Researcher: The target is arabinose 5-phosphate isomerase KdsD from Gammaproteobacteria.

Target sequence: MLLRVSDLMHQGDRLPRVASGSPLRDALLEITRQGLGFTCVVDPDDRLVGVYTDGDLRRTLDQHADLSGLKVDDVMTAPGKRISPDTLAAEAVRIMEDNRITALAVVDDEGHPVGALHMHDLLASGVI

Starting minibinder: SEEIERVVEEIGELIRRVVEGMRDIEKEYEEDLEIVEKRIEKLREERRRAKGDPATEDQLWLLLIIRGYLERNLEEARYVRRQFEELERRLRR

The two are predicted to dock like this:
Amino acid sequence: MLLRVSDLMHQGDRLPRVASGSPLRDALLEITRQGLGFTCVVDPDDRLVGVYTDGDLRRTLDQHADLSGLKVDDVMTAPGKRISPDTLAAEAVRIMEDNRITALAVVDDEGHPVGALHMHDLLASGVI
Amino acid sequence: SEEIERVVEEIGELIRRVVEGMRDIEKEYEEDLEIVEKRIEKLREERRRAKGDPATEDQLWLLLIIRGYLERNLEEARYVRRQFEELERRLRR
């Protein structure tokens, strides 16, 4: 079976995102609300400029004793790992494992985030 | 046939990689939770000394959000790992 990322991804209101320049607290609230372990960071044209992930949070905790003054842009991964909606689901698993991540931003050819994919979505689909 | 056996072996290897990857991720969450818990404890002690300091309350609130986030992610990683371990057992029959 040749499922594609677009068949499985979270989209619309289920896509985690915050504006570039947002306080880190807003990114943490968005990650918590969406439950996918990361958020996209977008510019005013809705183009992906970075991601804030579990790995970024670990580095943030290591480097900062006080988090209250940070903006997401100060601590995010830019440009961030991303995949196409046309990527095969099995290839998305390989990318996640090769990079030791559990979730990926899905971005169209123009740089706009269109979805988010988590390892759990692959399991729930029965693709494996 | 040999083709079917090759596909089963490839799926099994992918599953093993996912299981090992999830174990590493779980360990990272556990370590991060230890750091967060220690900082929460320290801030609660500071709050007893400096009643109503807004900076202390803001930082404590952020750490409590981070703790909840890490706890949920650890539970999810454990769930995913267990499901892949079950798939691995089924392939060996």

Modeller: Every structure and outcome here is a prediction, with no measured affinities behind it.

Researcher: The first step puts glutamine in place of Arg72, in the binder's second helix. What happens?

Modeller: Predicted affinity stays about level, so the mutation is not kept. The starting binder cannot be placed reliably on the target, and in the mutant Gln72 only grazes target Thr32.

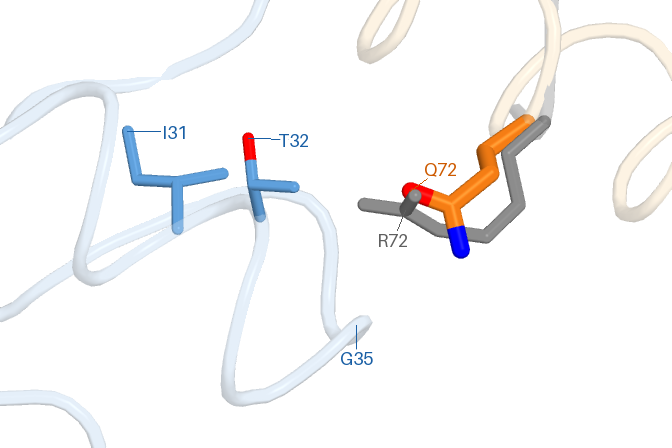
Glutamine (orange) in place of binder Arg72 (gray), with target Ile31, Thr32 and Gly35 in blue. The close-ups each come from a single predicted structure, whose polar contacts are dashed; the description keeps to bonds found in a majority of the models.

Researcher: What about serine in place of Leu62, on the same helix?

Modeller: Predicted affinity falls, and Leu62 stays. Neither version has a dependable binding arrangement, so there are no contacts to explain the loss.

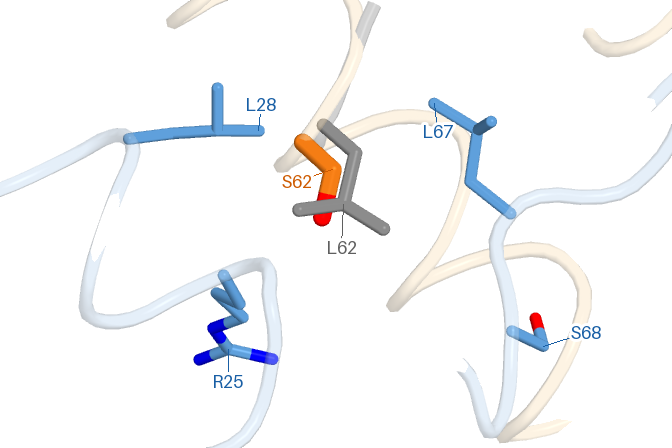
Serine in place of binder Leu62, with target Arg25, Leu28, Leu67 and Ser68.

Researcher: And leucine in place of Gln59, a turn earlier?

Modeller: That lowers predicted affinity, leaving the starting design as the parent sequence. How the binder docks is uncertain with either residue, so the cause is unclear.

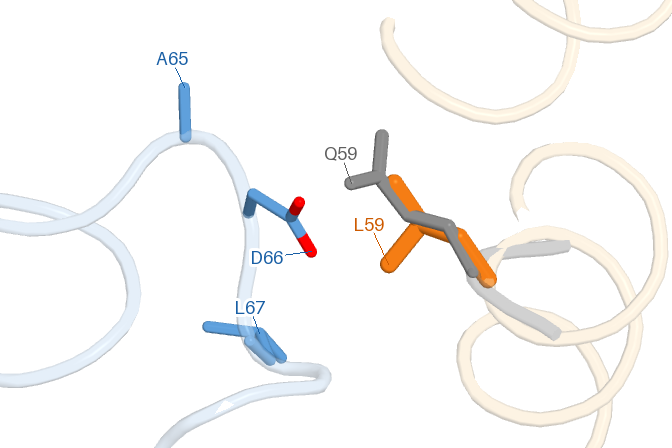
Leucine in place of binder Gln59, with target Ala65, Asp66 and Leu67.

Researcher: In the binder's first helix, what does glutamate in place of Asp24 do?

Modeller: Predicted affinity hardly moves, and Asp24 is retained. The side chain lengthens while keeping its negative charge, and the binder's placement remains unresolved.

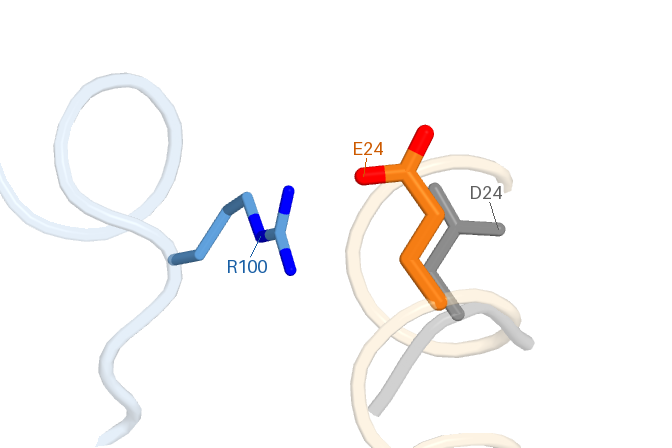
Glutamate in place of binder Asp24, with target Arg100.

Researcher: How does asparagine in place of Gln59 fare?

Modeller: Predicted affinity rises sharply, and this becomes the parent sequence. The binder now takes a definite position, with its Asn59 hydrogen-bonding to Asp66 and the backbone of Leu67 in a target loop. Glutamine carries the same amide on a longer arm, while leucine is close to asparagine in shape but has no hydrogen-bonding side chain. Together these suggest that the loop needs a polar group at a particular reach.

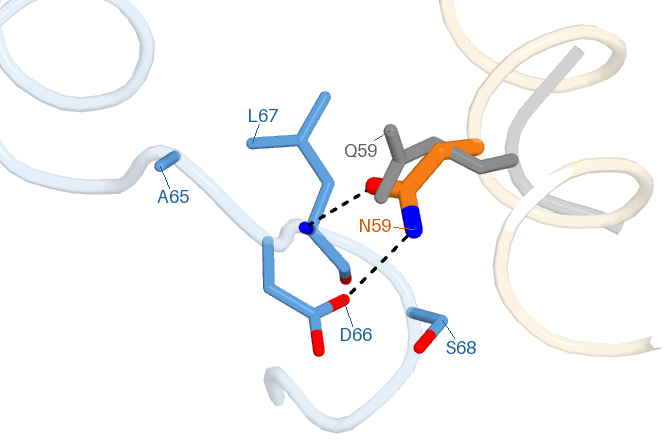
Asparagine in place of binder Gln59, with target Ala65, Asp66, Leu67 and Ser68.

Researcher: The next step has phenylalanine in place of Leu14, in the first helix, and glutamine in place of Leu62. What follows?

Modeller: Predicted affinity falls, and neither is kept. Binder Leu14 rests against target Val93 and Arg94, whereas phenylalanine keeps only Val93. Binder Gln62 still meets target Arg25 and Leu67, as leucine does, and adds hydrogen bonds to their backbones. Elsewhere, binder Ile15 leaves target Ile128, and target Ala65 trades its contacts with binder Arg39 for a backbone hydrogen bond with Asn59. Burying an amide may cost more than its new bonds repay, though either mutation could be responsible.

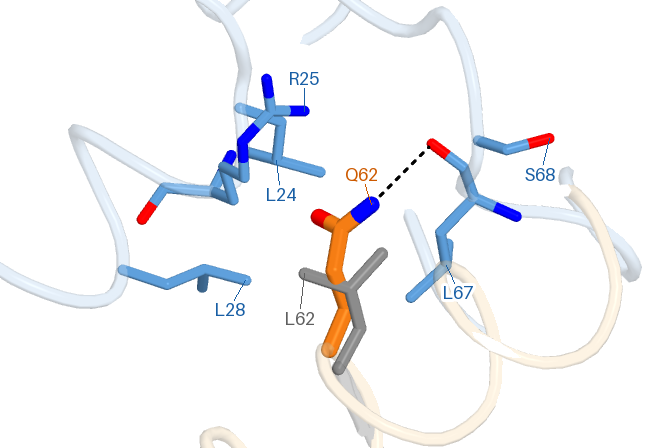
Glutamine in place of binder Leu62, with target Arg25, Leu28 and Leu67.

Researcher: What about glutamate in place of Arg39, in the first helix, with valine in place of Ile66, in the second?

Modeller: The pair brings predicted affinity down, so the parent sequence stands. Binder Arg39 hydrogen-bonds to the backbone of target Leu61, His64 and Ala65. Glutamate cannot donate such bonds and finds no lasting partner. Binder Ile66 nestles among target Leu28, Leu57 and Leu61, and the shorter valine no longer reaches Leu61. Both losses plausibly matter, despite new contacts elsewhere, but their effects cannot be separated.

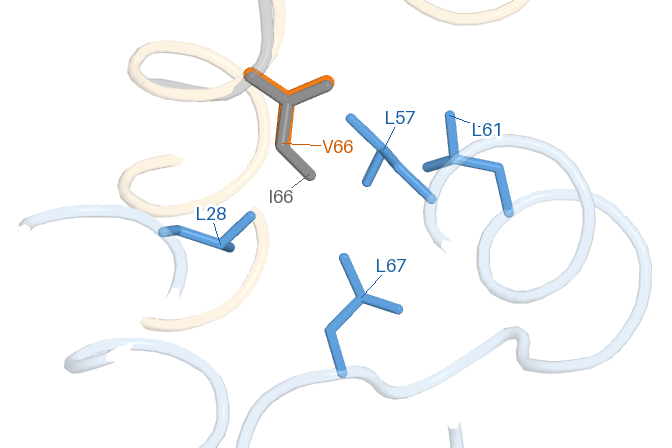
Valine in place of binder Ile66, with target Leu28, Leu57, Leu61 and Leu67.

Researcher: And alanine in place of Leu62, on its own?

Modeller: Predicted affinity falls steeply, and the mutation is dropped. Binder Leu62 lies against target Arg25 and Leu67, and with alanine the binder no longer has a reliable docked position. Since serine also does worse here, as does the pair containing glutamine, this site probably needs a sizeable nonpolar side chain as an anchor.

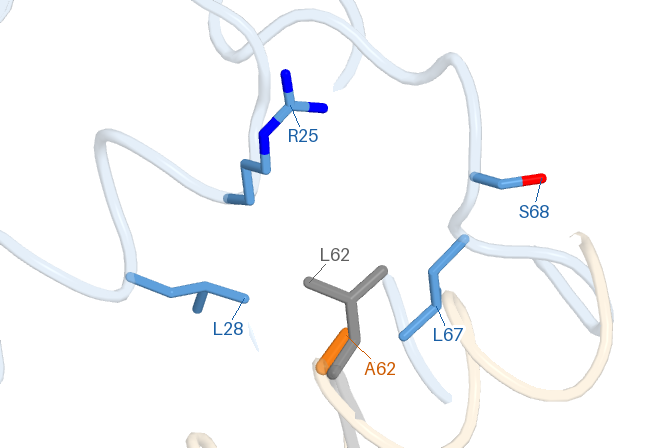
Alanine in place of binder Leu62, with target Arg25, Leu28, Leu67 and Ser68.

Researcher: Suppose the second helix takes glycine in place of Ile66 and tyrosine in place of Glu76?

Modeller: There is a fall in predicted affinity, and both are discarded. Glycine gives up the binder's packing at position 66 against target Leu28, Leu57 and Leu61, and it tends to weaken helices. Binder Tyr76 keeps glutamate's hydrogen bond and packing with target His120 and also reaches His118. Meanwhile, binder Glu28 loses its salt bridge to target Arg100. The uncovered leucine patch is a likely cause, consistent with the valine step, but neither step isolates position 66.

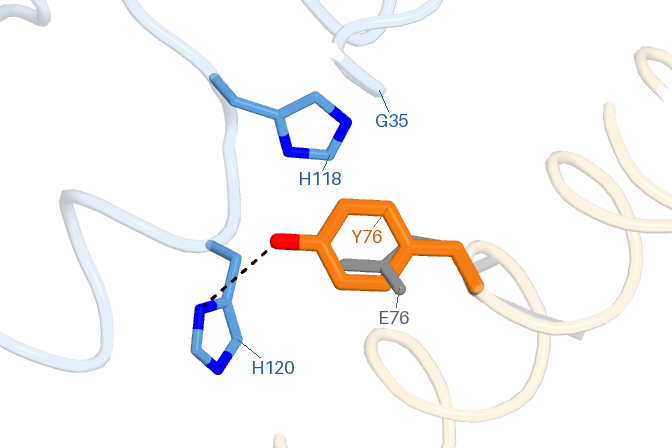
Tyrosine in place of binder Glu76, with target Gly35, His118 and His120.

Researcher: On that same helix, what comes of phenylalanine in place of Trp61 and lysine in place of Leu87?

Modeller: Predicted affinity rises, and both join Asn59 in the parent sequence. Binder Phe61 keeps tryptophan's contact with target Arg25 but lets go of Leu29. Binder Lys87 touches target Leu123 as well as leucine's partner Ile128, presumably through its long hydrocarbon stem. Binder Leu14 also gains target Ile128, while the salt bridge from binder Glu28 to target Arg100 disappears. Broader packing around the target's chain end may help, though neither mutation can be credited alone.

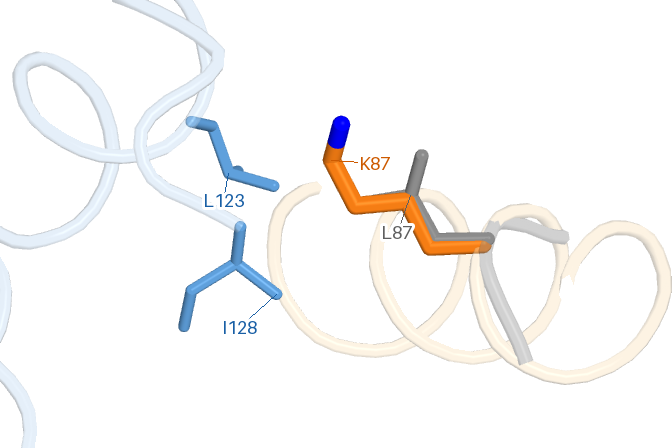
Lysine in place of binder Leu87, with target Leu123 and Ile128.

Researcher: What does tyrosine in place of Arg17 do in the first helix?

Modeller: It lowers predicted affinity, so Arg17 remains. The arginine lies along target Glu97 and forms a salt bridge with it. Tyrosine preserves the packing and hydrogen-bonds to target Asp98, but loses the charge pairing. This acidic patch seems to prefer a positive partner to a neutral hydroxyl.

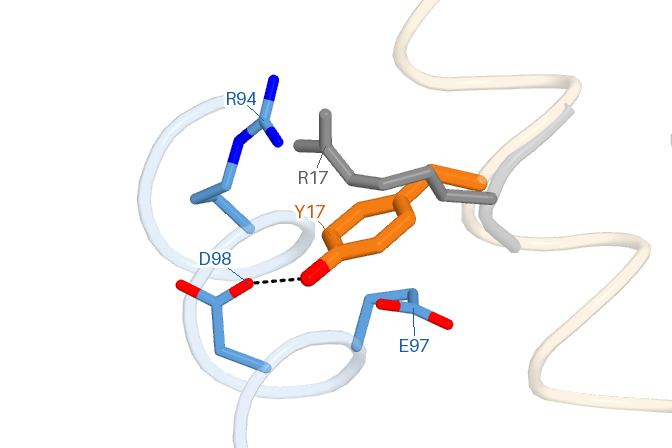
Tyrosine in place of binder Arg17, with target Arg94, Glu97 and Asp98.

Researcher: And isoleucine in place of Tyr69, in the second helix?

Modeller: With this mutation predicted affinity rises, and Ile69 is carried forward. Tyrosine touches target Ile31, Gly37, Asp54 and Leu57, and hydrogen-bonds to the backbone of Gly37 and Asp54. Isoleucine instead sits against target Leu28 and Ile31, and binder Arg72 now meets target Gly35. A compact hydrophobic side chain may fit this surface well enough to outweigh the lost hydrogen bonds.

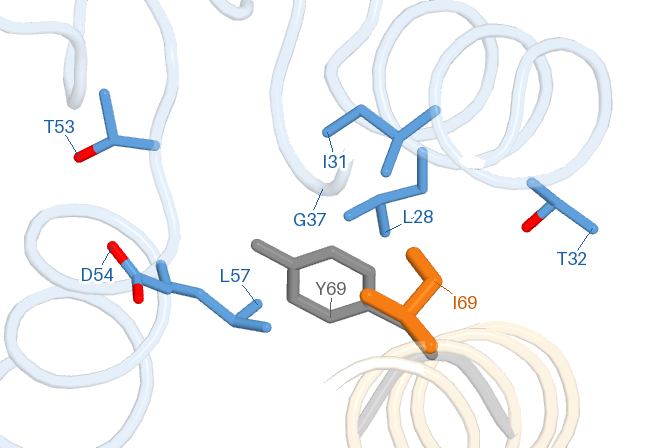
Isoleucine in place of binder Tyr69, with target Leu28, Ile31, Gly37, Asp54 and Leu57.

Researcher: This step puts isoleucine in place of Val18 and lysine in place of Glu28, both in the first helix. What is the result?

Modeller: Predicted affinity is essentially unchanged, and neither is adopted. Binder Val18 contacts target Glu97 and Met119, while isoleucine keeps only Glu97. Binder Glu28 packs against target Arg58 and hydrogen-bonds to it through its own backbone, whereas lysine merely brushes it. Binder Ile35 picks up contact with that arginine, which may offset some of the loss.

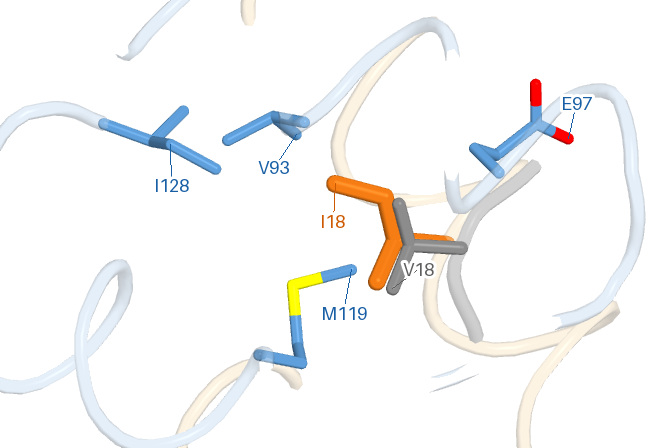
Isoleucine in place of binder Val18, with target Val93, Glu97, Met119 and Ile128.

Researcher: What about leucine in place of Ile11 and leucine in place of Val18, on the same helix?

Modeller: Predicted affinity holds steady, so the parent sequence stays. Neither residue at binder position 11 makes persistent contact with the target. Binder Leu18 keeps target Glu97 and swaps Met119 for Val93, which binder Leu14 loses. The packing appears to be redistributed with little net effect.

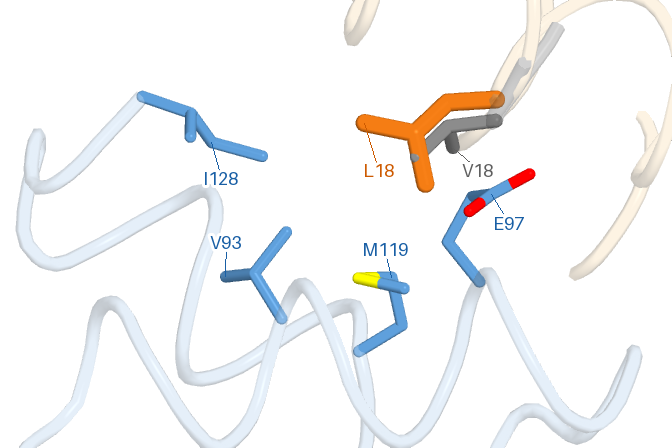
Leucine in place of binder Val18, with target Val93, Glu97, Met119 and Ile128.

Researcher: How does threonine in place of Ile65, in the second helix, compare?

Modeller: Little changes in predicted affinity, and Ile65 is kept. Isoleucine touches target Leu28 and Leu29, while the smaller, more polar threonine reaches only Leu28. Target Leu29 may contribute little, which also fits the earlier step with binder Phe61.

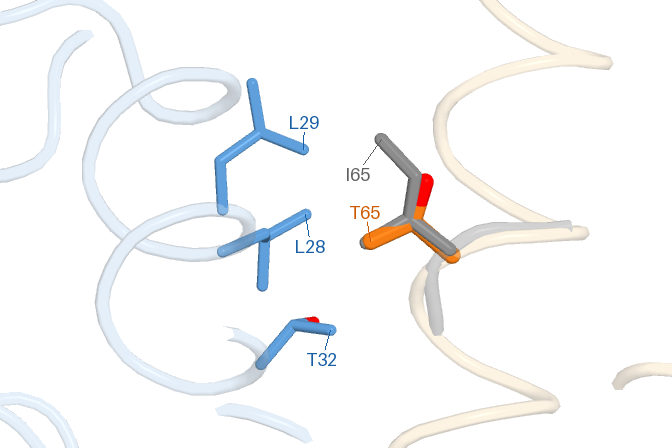
Threonine in place of binder Ile65, with target Leu28, Leu29 and Thr32.

Researcher: And asparagine in place of Glu28?

Modeller: Predicted affinity is about the same, and the mutation is set aside. Asparagine only skims target Arg58, losing glutamate's closer contact, and binder Ile35 again comes against that arginine. Acidic, neutral and, in a paired step, basic residues all give similar results, so charge at binder position 28 seems unimportant.

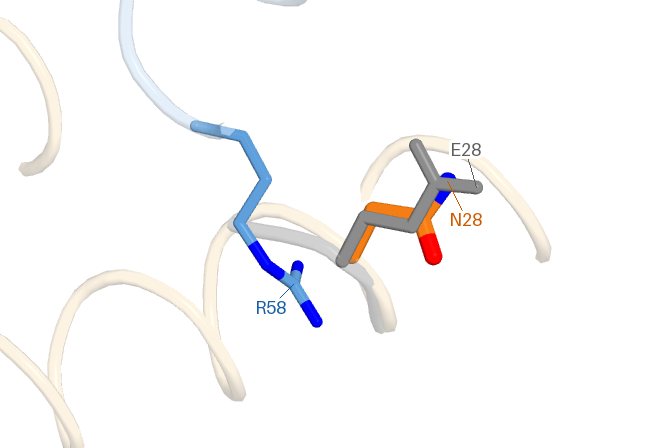
Asparagine in place of binder Glu28, with target Arg58.

Researcher: Which design comes out best overall?

Modeller: It has asparagine in place of Gln59, phenylalanine in place of Trp61, isoleucine in place of Tyr69 and lysine in place of Leu87. Its predicted affinity is far above the start's, and its interface is modelled with confidence.

Final sequence: SEEIERVVEEIGELIRRVVEGMRDIEKEYEEDLEIVEKRIEKLREERRRAKGDPATEDNLFLLLIIRGILERNLEEARYVRRQFEEKERRLRR

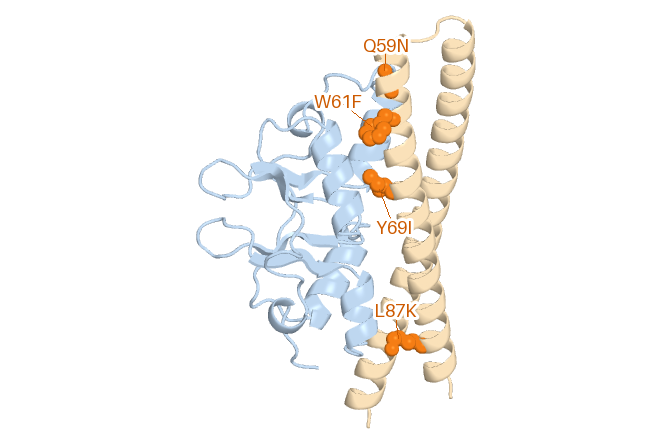
The whole final complex, with the target pale blue, the binder pale orange and the side chains that differ from the start as orange spheres.

Researcher: So what does this target want from a binder?

Modeller: The predictions favor a nonpolar face on the binder's second helix, with Leu62 against target Arg25 and Leu67, Ile66 against target Leu28, Leu57 and Leu61, and a compact Ile69 against target Leu28 and Ile31. Beside it, they favor the short amide of Asn59, bonding to the target loop at Asp66 and Leu67.

On the first helix, they favor a positive Arg17 opposite target Glu97, and probably a hydrogen-bond donor such as Arg39 facing the target backbone. Binder Phe61, at target Arg25, and Lys87, at target Leu123 and Ile128, are supported only as a pair. Binder positions 11, 18, 28 and 65 tolerate the mutations tried.

Above all, the predictions argue against shrinking binder Leu62. They also disfavor leucine or glutamine at 59 and tyrosine at 17 or 69, and, less certainly, a smaller residue at 66 or an acid at 39. An added hydrogen bond is no guarantee of higher predicted affinity when it comes at the cost of hydrophobic fit or a salt bridge.